The target was a Flavobacterium protein annotated as a plasmid stabilization system, possibly just one domain of it. The site lay across its helices and the neighbouring N-terminal strand, where hydrophobic side chains sit among charged ones.

Target sequence: MNYLIKIRKQALLNIEESAEWYKEKQQGLELKFLKDLNSAIDIISKDPEKFQVRYRDVRIKFLKKFDFGIHYIIDENSIHILAVFHTSRSPLK

Starting nanobody: DVQLVESGGGLVQPGGSLRLSCAASESIFGDYSMAWYRQGPGEQRELVAVIGSDGNTGYADSVKGRFTISRDNAKNMVYLLMSNLRPEDTAVYYCNRLLSRPWGQGTQVTVSS

Predicted structure:
Amino acid sequence: MNYLIKIRKQALLNIEESAEWYKEKQQGLELKFLKDLNSAIDIISKDPEKFQVRYRDVRIKFLKKFDFGIHYIIDENSIHILAVFHTSRSPLK
Amino acid sequence: DVQLVESGGGLVQPGGSLRLSCAASESIFGDYSMAWYRQGPGEQRELVAVIGSDGNTGYADSVKGRFTISRDNAKNMVYLLMSNLRPEDTAVYYCNRLLSRPWGQGTQVTVSS
Repeated sequence: MNYLIKIRKQALLNIEESAEWYKEKQQGLELKFLKDLNSAIDIISKDPEKFQVRYRDVRIKFLKKFDFGIHYIIDENSIHILAVFHTSRSPLK
Repeated sequence: DVQLVESGGGLVQPGGSLRLSCAASESIFGDYSMAWYRQGPGEQRELVAVIGSDGNTGYADSVKGRFTISRDNAKNMVYLLMSNLRPEDTAVYYCNRLLSRPWGQGTQVTVSS
């Protein structure tokens, strides 16, 4: 099944803020972060039910190289990326 | 949802240049980062360049200094200017909102002598 991946506004802001932080730490590091995100999105899109529901309908896919989790839900043929949080951050409410 | 159409690919000699274009069916500028990806023969699709809503850019190490991403908000266009092309740049090139799915048809770039 081919899922639409929809990145919600809060997740876009999370991603942009984190990428800017990495760019200020080391030029090029932001692209590595985004590549790790892109790989995780590919995994989610292929098997979105693989990762357990953490609370309500929200699932989390953790990145391999960076300490972040992708918070998402499945809605019929769409996957909504709700947030991209550092792993120490609380779940969405 | 947004429809994105890539164009501008073709056959080019090593050292040559191409400009790829990405046309969006809706206004996507102002709030969204846009990106170019590529997929070479037998390879996974990889992120090549990104441009933020504020115009800030980022590039994969393999293309830094040779490729330039840009956007024209008035025309709903994103571009990838590719210079000093190498055989390793041979791929189908795709544009999309950063991290979004599905993919469009892409545009083929072939770098061969």

Numbering is sequential along each chain, with no antibody scheme applied. All structures and effects were computed, by comparing predicted interfaces, and none was measured. In each round a script mutated the parent sequence, meaning the best nanobody so far.

Round 1 changed serine 53 to histidine and glycine 58 to leucine in CDR2, and leucine 98 to valine in CDR3. Ser53 had grazed target Glu16, Gly58 had grazed target Glu30 and Leu31, and Leu98 had rested on target Leu34. The set was predicted to fall far behind the parent sequence and was dropped. No reliable pose emerged, so the cause could not be traced.

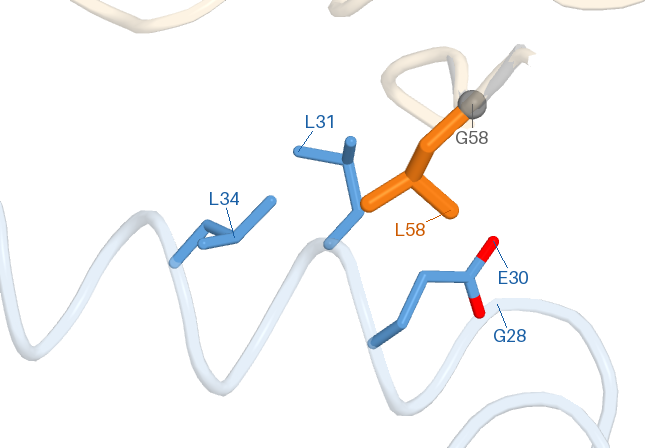
Glycine 58 to leucine overlaid on the earlier pose near target Glu30, Leu31 and Leu34, with the old side chain gray, the new one orange and target residues blue. Dashes in these pictures mark polar contacts in a single prediction; the text follows the consensus of the predictions, so the two can differ.

Round 2 changed glycine 30 to lysine in CDR1 and asparagine 56 to lysine in CDR2. Gly30 had no steady contact, and Asn56 had only brushed target Glu20 and Lys23. The pair appeared to improve predicted binding and was carried forward. Lys56 lay against target Glu20 and formed a salt bridge, while Lys30 found no steady partner. The charge pairing was a plausible reason, though neither mutation was tested alone.

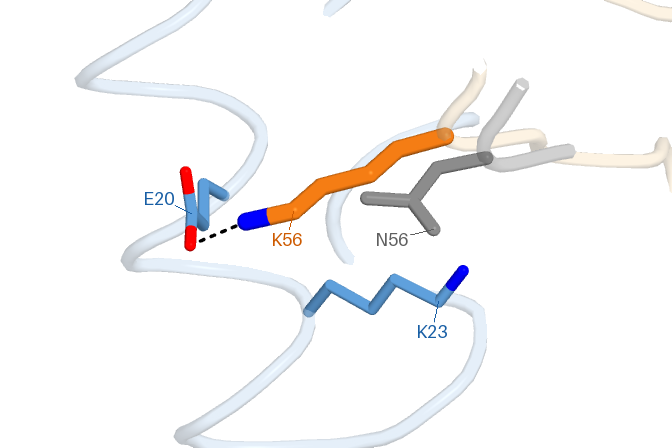
Asparagine 56 to lysine, with target Glu20 and Lys23.

Round 3 changed aspartate 31 to glutamate, threonine 57 to aspartate and proline 102 to leucine. Asp31 had skimmed target Leu12, Thr57 had a backbone hydrogen bond to target Lys23, and Pro102 had sat on target Leu4. With these made, binding was expected to be much poorer, and the parent sequence stayed. The model could not place the variant with confidence, leaving the loss unexplained.

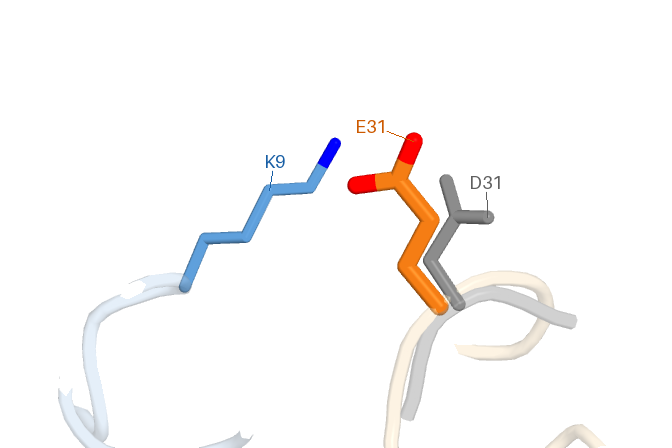
Aspartate 31 to glutamate overlaid on the earlier pose, with target Lys9.

Round 4 changed arginine 101 to valine in CDR3. Arg101 had paired backbone to backbone with target Ile5, leaned on Ile5 and Ile41, hydrogen bonded to Asn38 and formed a salt bridge with Asp42. Once introduced, the valine severely impaired predicted binding and was rejected. There was no dependable pose, but a short, nonpolar side chain presumably could not replace the bonds to target Asn38 and Asp42.

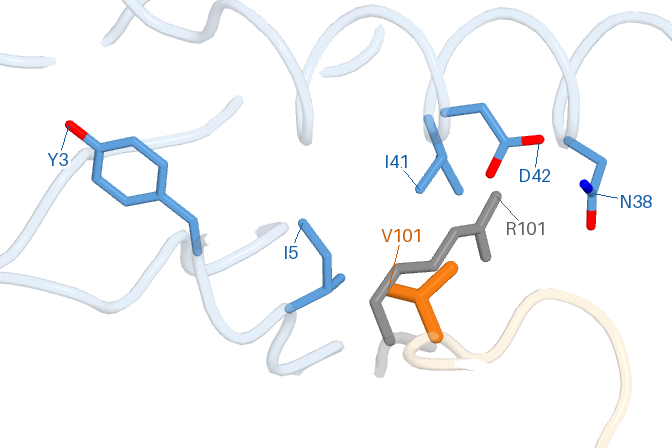
Arginine 101 to valine, with target Ile5, Asn38, Ile41 and Asp42.

Round 5 changed serine 53 to histidine and leucine 99 to proline. In this parent sequence, Ser53 hydrogen bonded to target Glu16, and Leu99 nestled against target Ile7, Leu37 and Asn38. The variant was computed to underperform badly and was discarded, with no convincing pose. Proline may have distorted CDR3, but the histidine could also have been responsible.

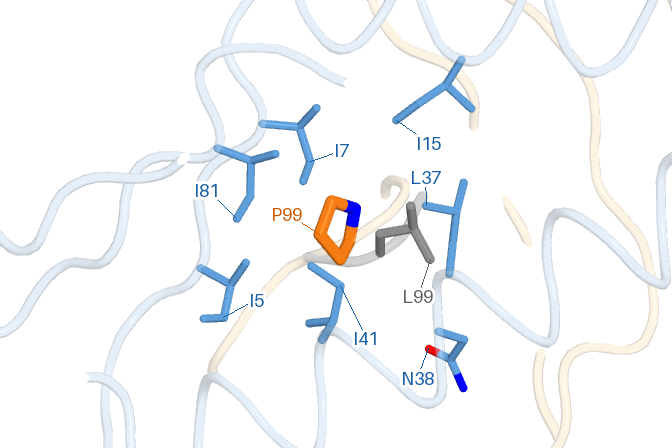
Leucine 99 to proline overlaid on the earlier pose, with target Ile7, Leu37, Asn38 and Ile41.

Round 6 changed tyrosine 32 to phenylalanine, serine 33 to asparagine and leucine 98 to serine. Tyr32 had rested on target Leu12, Ser33 had hydrogen bonded to target Glu16, and Leu98 had lightly touched target Ile7, Ile15 and Leu34. These appeared to weaken predicted binding and were not kept. The nanobody docked differently, with Phe32 on target Leu34 and Lys35, Asn33 bonded to target Asn38, and Ser98 bonded to the backbone of target Leu34. That arrangement apparently did not repay the loss of the original one.

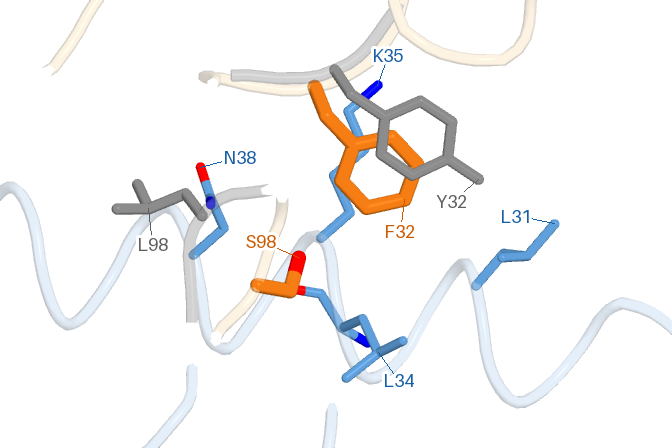
Tyrosine 32 to phenylalanine and leucine 98 to serine, with the old binder overlaid on the new pose near target Leu34, Lys35 and Asn38.

Round 7 changed serine 100 to glutamate in CDR3. Ser100 had made only glancing contact with target Ile5 and Ile7. With this mutation, binding was predicted to be much better, and it joined the parent sequence. Glu100 lay along target Lys6 and Ile7 and hydrogen bonded to the Ile7 backbone, although Arg101 came off target Ile41. The longer side chain probably fastened CDR3 to the strand by combining packing with a hydrogen bond acceptor.

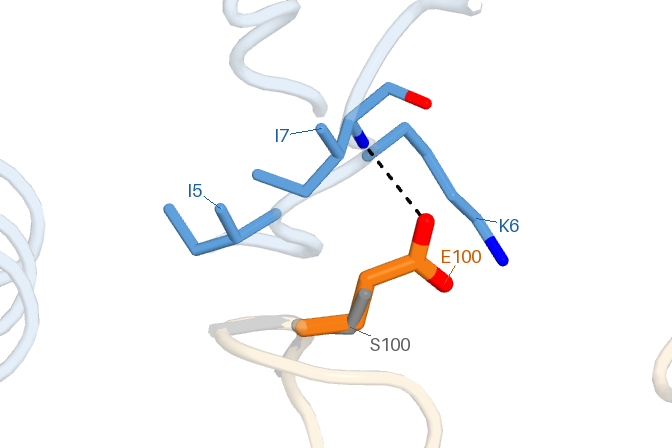
Serine 100 to glutamate, with target Ile5, Lys6 and Ile7.

Round 8 changed tyrosine 32 to tryptophan, lysine 56 to isoleucine and arginine 101 to tyrosine. The old residues had engaged target Leu12, Glu20, and the Ile5, Asn38 and Asp42 group, respectively. Together the mutations sharply impaired modelled binding and were dropped. Trp32 added contact with target Ile7, Ile56 still touched target Glu20, and Tyr101 kept the backbone pairing and hydrogen bonded to target Asp42. However, the salt bridges and the bond to target Asn38 were gone, which likely outweighed the extra packing.

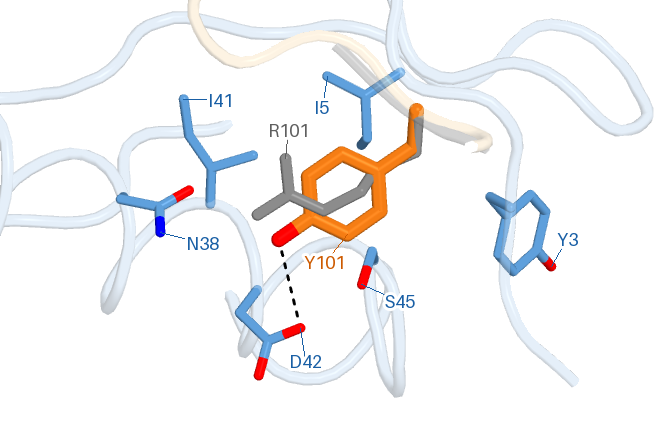
Arginine 101 to tyrosine, with target Ile5, Asn38, Ile41 and Asp42.

Round 9 changed glycine 52 to arginine, lysine 56 to asparagine and glutamate 100 to alanine. Gly52 had no steady partner, Lys56 had paired with target Glu20, and Glu100 had held target Lys6 and Ile7. The set was predicted to trail the parent sequence by a wide margin and was rejected. Arg52 took over the salt bridge to target Glu20, while Ala100 only grazed target Ile5. Given round 7, losing the grip on the strand was the leading suspect.

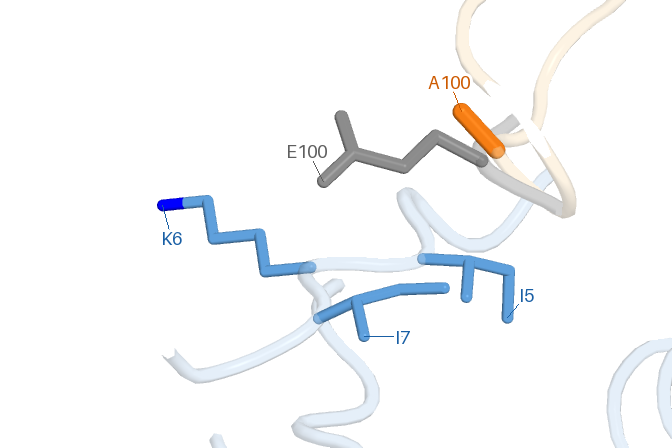
Glutamate 100 to alanine, with target Ile5, Lys6 and Ile7.

Round 10 changed lysine 56 to arginine and arginine 101 to lysine. Lys56 had bridged to target Glu20, and Arg101 had engaged target Ile5, Asn38 and Asp42. The swap appeared to damage predicted binding heavily and was not kept. Both salt bridges and the backbone pairing survived, but Lys101 made no hydrogen bond to target Asn38. Arginine's broad guanidinium group may have been needed to hold Asn38 and Asp42 at once, though Arg56 could have contributed to the loss.

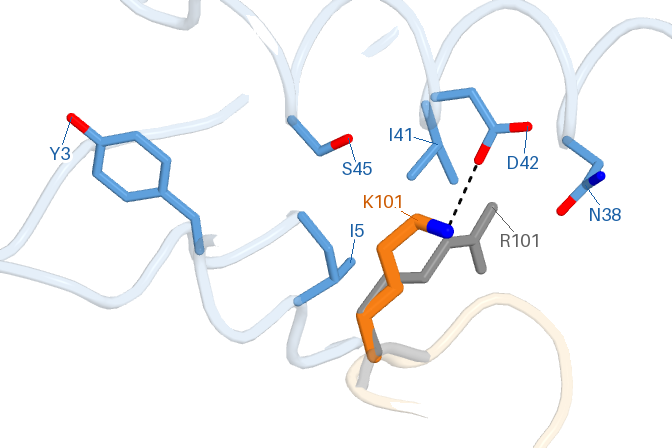
Arginine 101 to lysine, with target Ile5, Asn38, Asp42 and Ser45.

Round 11 changed leucine 98 to alanine. Leu98 had just reached target Ile7, Ile15 and Leu34. With alanine there, binding was expected to be much poorer, so the leucine stayed. Ala98 touched target Leu12, but framework Glu46 and Leu47 lost target Lys35, and Leu99 lost target Ile7. Despite its light contacts, the leucine may have acted as a spacer that set how the nanobody sat.

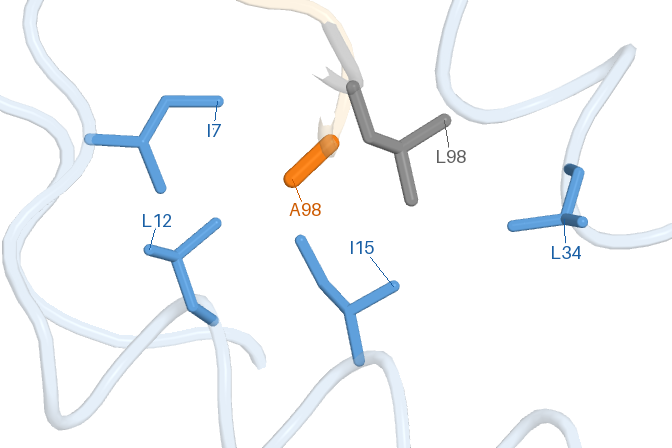
Leucine 98 to alanine, with target Ile7, Leu12, Ile15 and Leu34.

Round 12 changed tyrosine 32 to isoleucine, serine 53 to arginine and leucine 98 to tryptophan. Tyr32 had leaned on target Leu12, Ser53 had skimmed target Glu16, and Leu98 had brushed target Ile7, Ile15 and Leu34. Introduced together, they greatly reduced predicted binding and were discarded. Crowding by the larger side chains was possible, but there was no trustworthy pose to check.

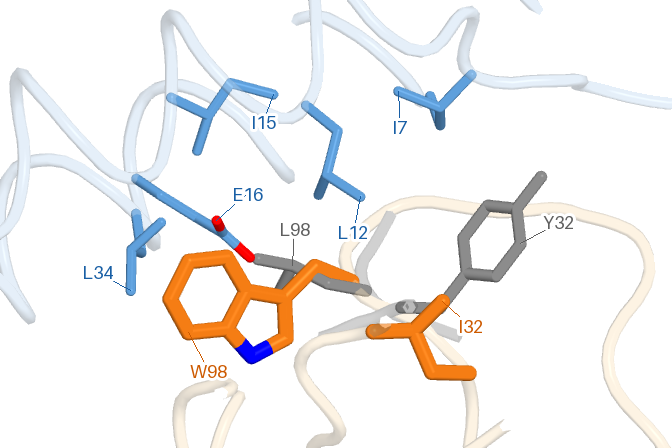
Leucine 98 to tryptophan and tyrosine 32 to isoleucine, with target Ile7, Leu12, Ile15 and Leu34.

Round 13 changed serine 33 to threonine and leucine 99 to isoleucine. Ser33 had bonded to target Glu16, and Leu99 had sat among target Ile7, Leu37, Asn38 and Ile41. The pair was computed to rank far below the parent sequence and was dropped. Thr33 kept its bond, Ile99 traded target Asn38 for Ile81, and framework Glu46 lost its salt bridge to target Lys35. Both new residues branch next to the backbone, which may have shifted the fit, but the contacts hardly explained so large a loss.

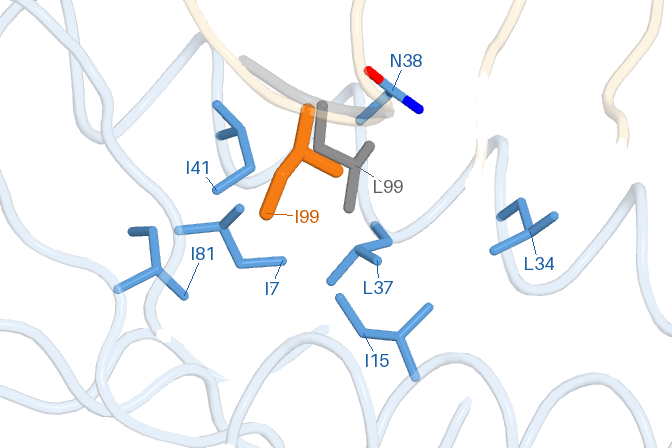
Leucine 99 to isoleucine, with target Ile7, Leu37, Asn38, Ile41 and Ile81.

Round 14 changed leucine 99 to proline and glutamate 100 to leucine. Leu99 had filled the patch around target Ile7, Leu37 and Ile41, and Glu100 had held target Lys6 and Ile7. This appeared to impair predicted binding severely, and the parent sequence stood. No credible pose was found. Proline may have bent the loop, and a leucine side chain could not have supplied glutamate's hydrogen bond.

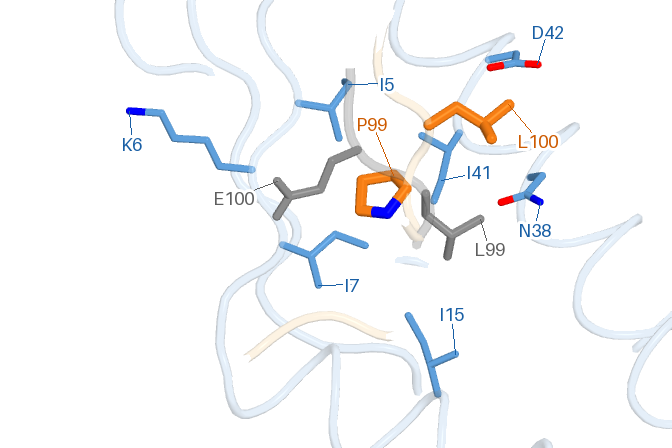
Leucine 99 to proline and glutamate 100 to leucine, with target Lys6, Ile7, Asn38 and Ile41.

Round 15 changed aspartate 31 to arginine, serine 33 to alanine and leucine 98 to asparagine. Asp31 had grazed target Leu12, Ser33 had bonded to target Glu16, and Leu98 had skimmed target Ile7, Ile15 and Leu34. With these made, binding was predicted to be far poorer, and they were rejected. Arg31 only brushed target Glu16, Ala33 lost the bond, and Asn98 touched target Leu12. The framework again let go of target Lys35, as in round 11, suggesting a similar slip without Leu98.

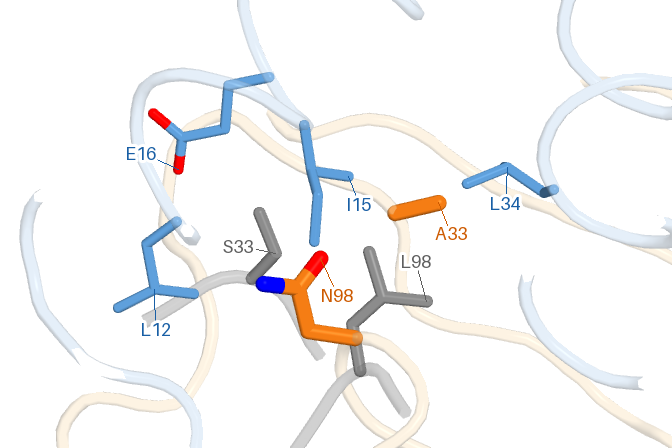
Leucine 98 to asparagine and serine 33 to alanine, with target Leu12, Ile15, Glu16 and Leu34.

Round 16 changed isoleucine 28 to tyrosine in CDR1, where Ile28 had no steady target contact. The mutation had essentially no effect on predicted binding, and the parent sequence was retained. Tyr28 also stayed clear of the target, which probably explained the tie, although Tyr32 lost contact with target Leu12.

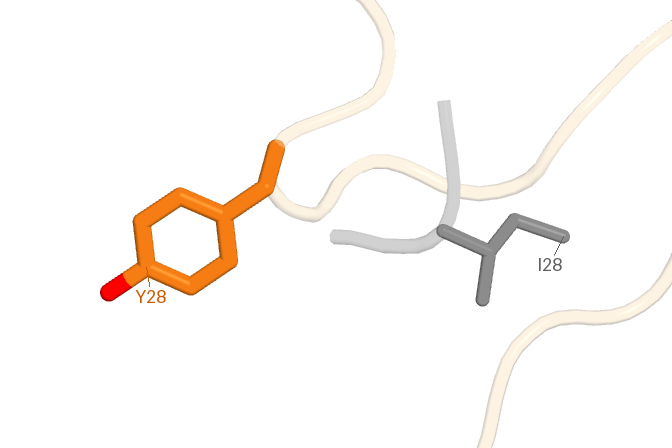
Isoleucine 28 to tyrosine, with the old binder overlaid on the new pose and no target residue close enough to draw.

Round 17 changed isoleucine 28 to tyrosine, glycine 52 to threonine and glycine 55 to aspartate. None of the old residues had steadily touched the target. The set was predicted to outperform the parent sequence and was carried forward. The contacts did not explain this: only Thr52 came near the target, at Glu16, while Lys56 lost its salt bridge and Tyr32 left target Leu12. Replacing the glycines may have steadied CDR2, since Tyr28 alone had been neutral.

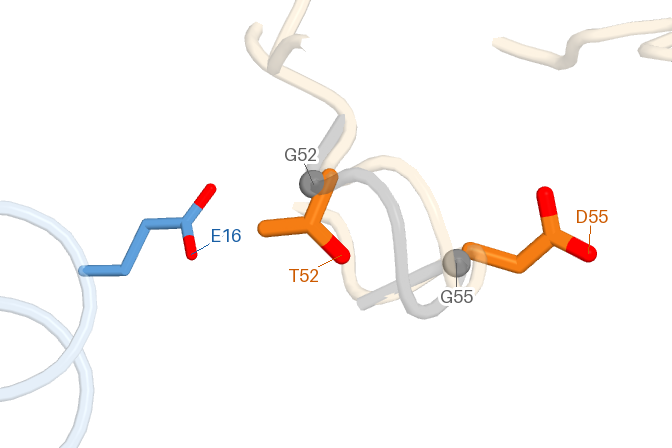
Glycine 52 to threonine and glycine 55 to aspartate, with target Glu16.

Round 18 changed glutamate 100 to tyrosine. Glu100 had lain along target Ile5, Lys6 and Ile7 and bonded to the Ile7 backbone. The mutation appeared to impair predicted binding and was dropped. Tyr100 touched target Ile7 without the hydrogen bond, and Ser33 lost its bond to target Glu16. Bulk alone seemingly could not replace a well-placed acceptor.

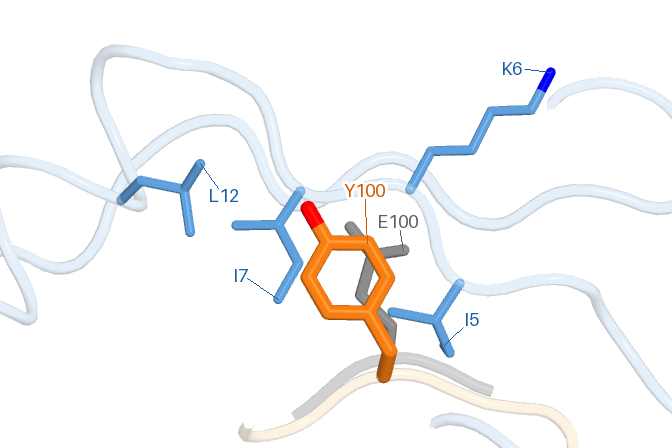
Glutamate 100 to tyrosine, with target Ile5, Lys6, Ile7 and Leu12.

The best design was therefore the one from round 17, carrying Tyr28, Lys30, Thr52, Asp55, Lys56 and Glu100. Its modelled interface was confident, and it was predicted to bind far better than the start.

Final nanobody: DVQLVESGGGLVQPGGSLRLSCAASESYFKDYSMAWYRQGPGEQRELVAVITSDDKTGYADSVKGRFTISRDNAKNMVYLLMSNLRPEDTAVYYCNRLLERPWGQGTQVTVSS

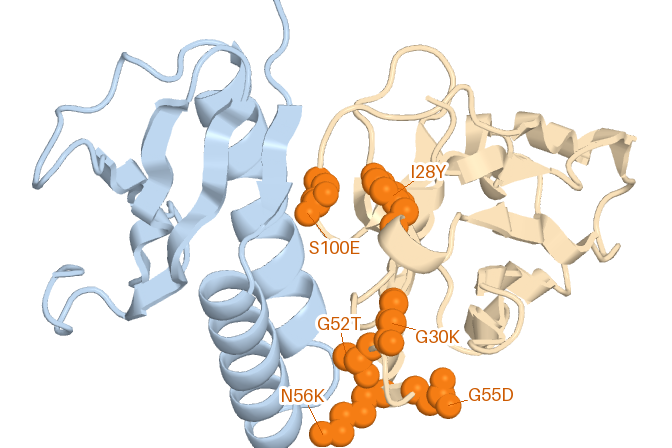
The final complex, with the target pale blue, the binder pale orange and side chains that differ from the start as orange spheres.

Overall, the predictions favored a binder whose CDR3 tied the target's N-terminal strand to the adjacent helix. They favored glutamate at 100 to bond with the target Ile7 backbone, and arginine at 101 to pair with target Ile5 while holding Asn38 and Asp42. Leucine suited position 98, apparently as a spacer, and position 99, against target Ile7, Leu37 and Ile41.

Around that core, the final model had the Ser33 hydroxyl on target Glu16, the Thr57 backbone on target Lys23, and Pro102 on target Leu4. Hydrophobic Leu47 and Val50 covered target Leu34, and acidic Glu46 paired with target Lys35. A salt bridge to target Glu20 looked optional, and the gains came in rounds that mutated only residues with little or no contact.

The predictions argued most directly against shrinking Leu98, putting valine at 101, or giving up the acceptor at 100. Proline at 99, bulky residues at 53 and conservative swaps at 99 or 101 also looked worth avoiding, though those were only tried alongside other mutations.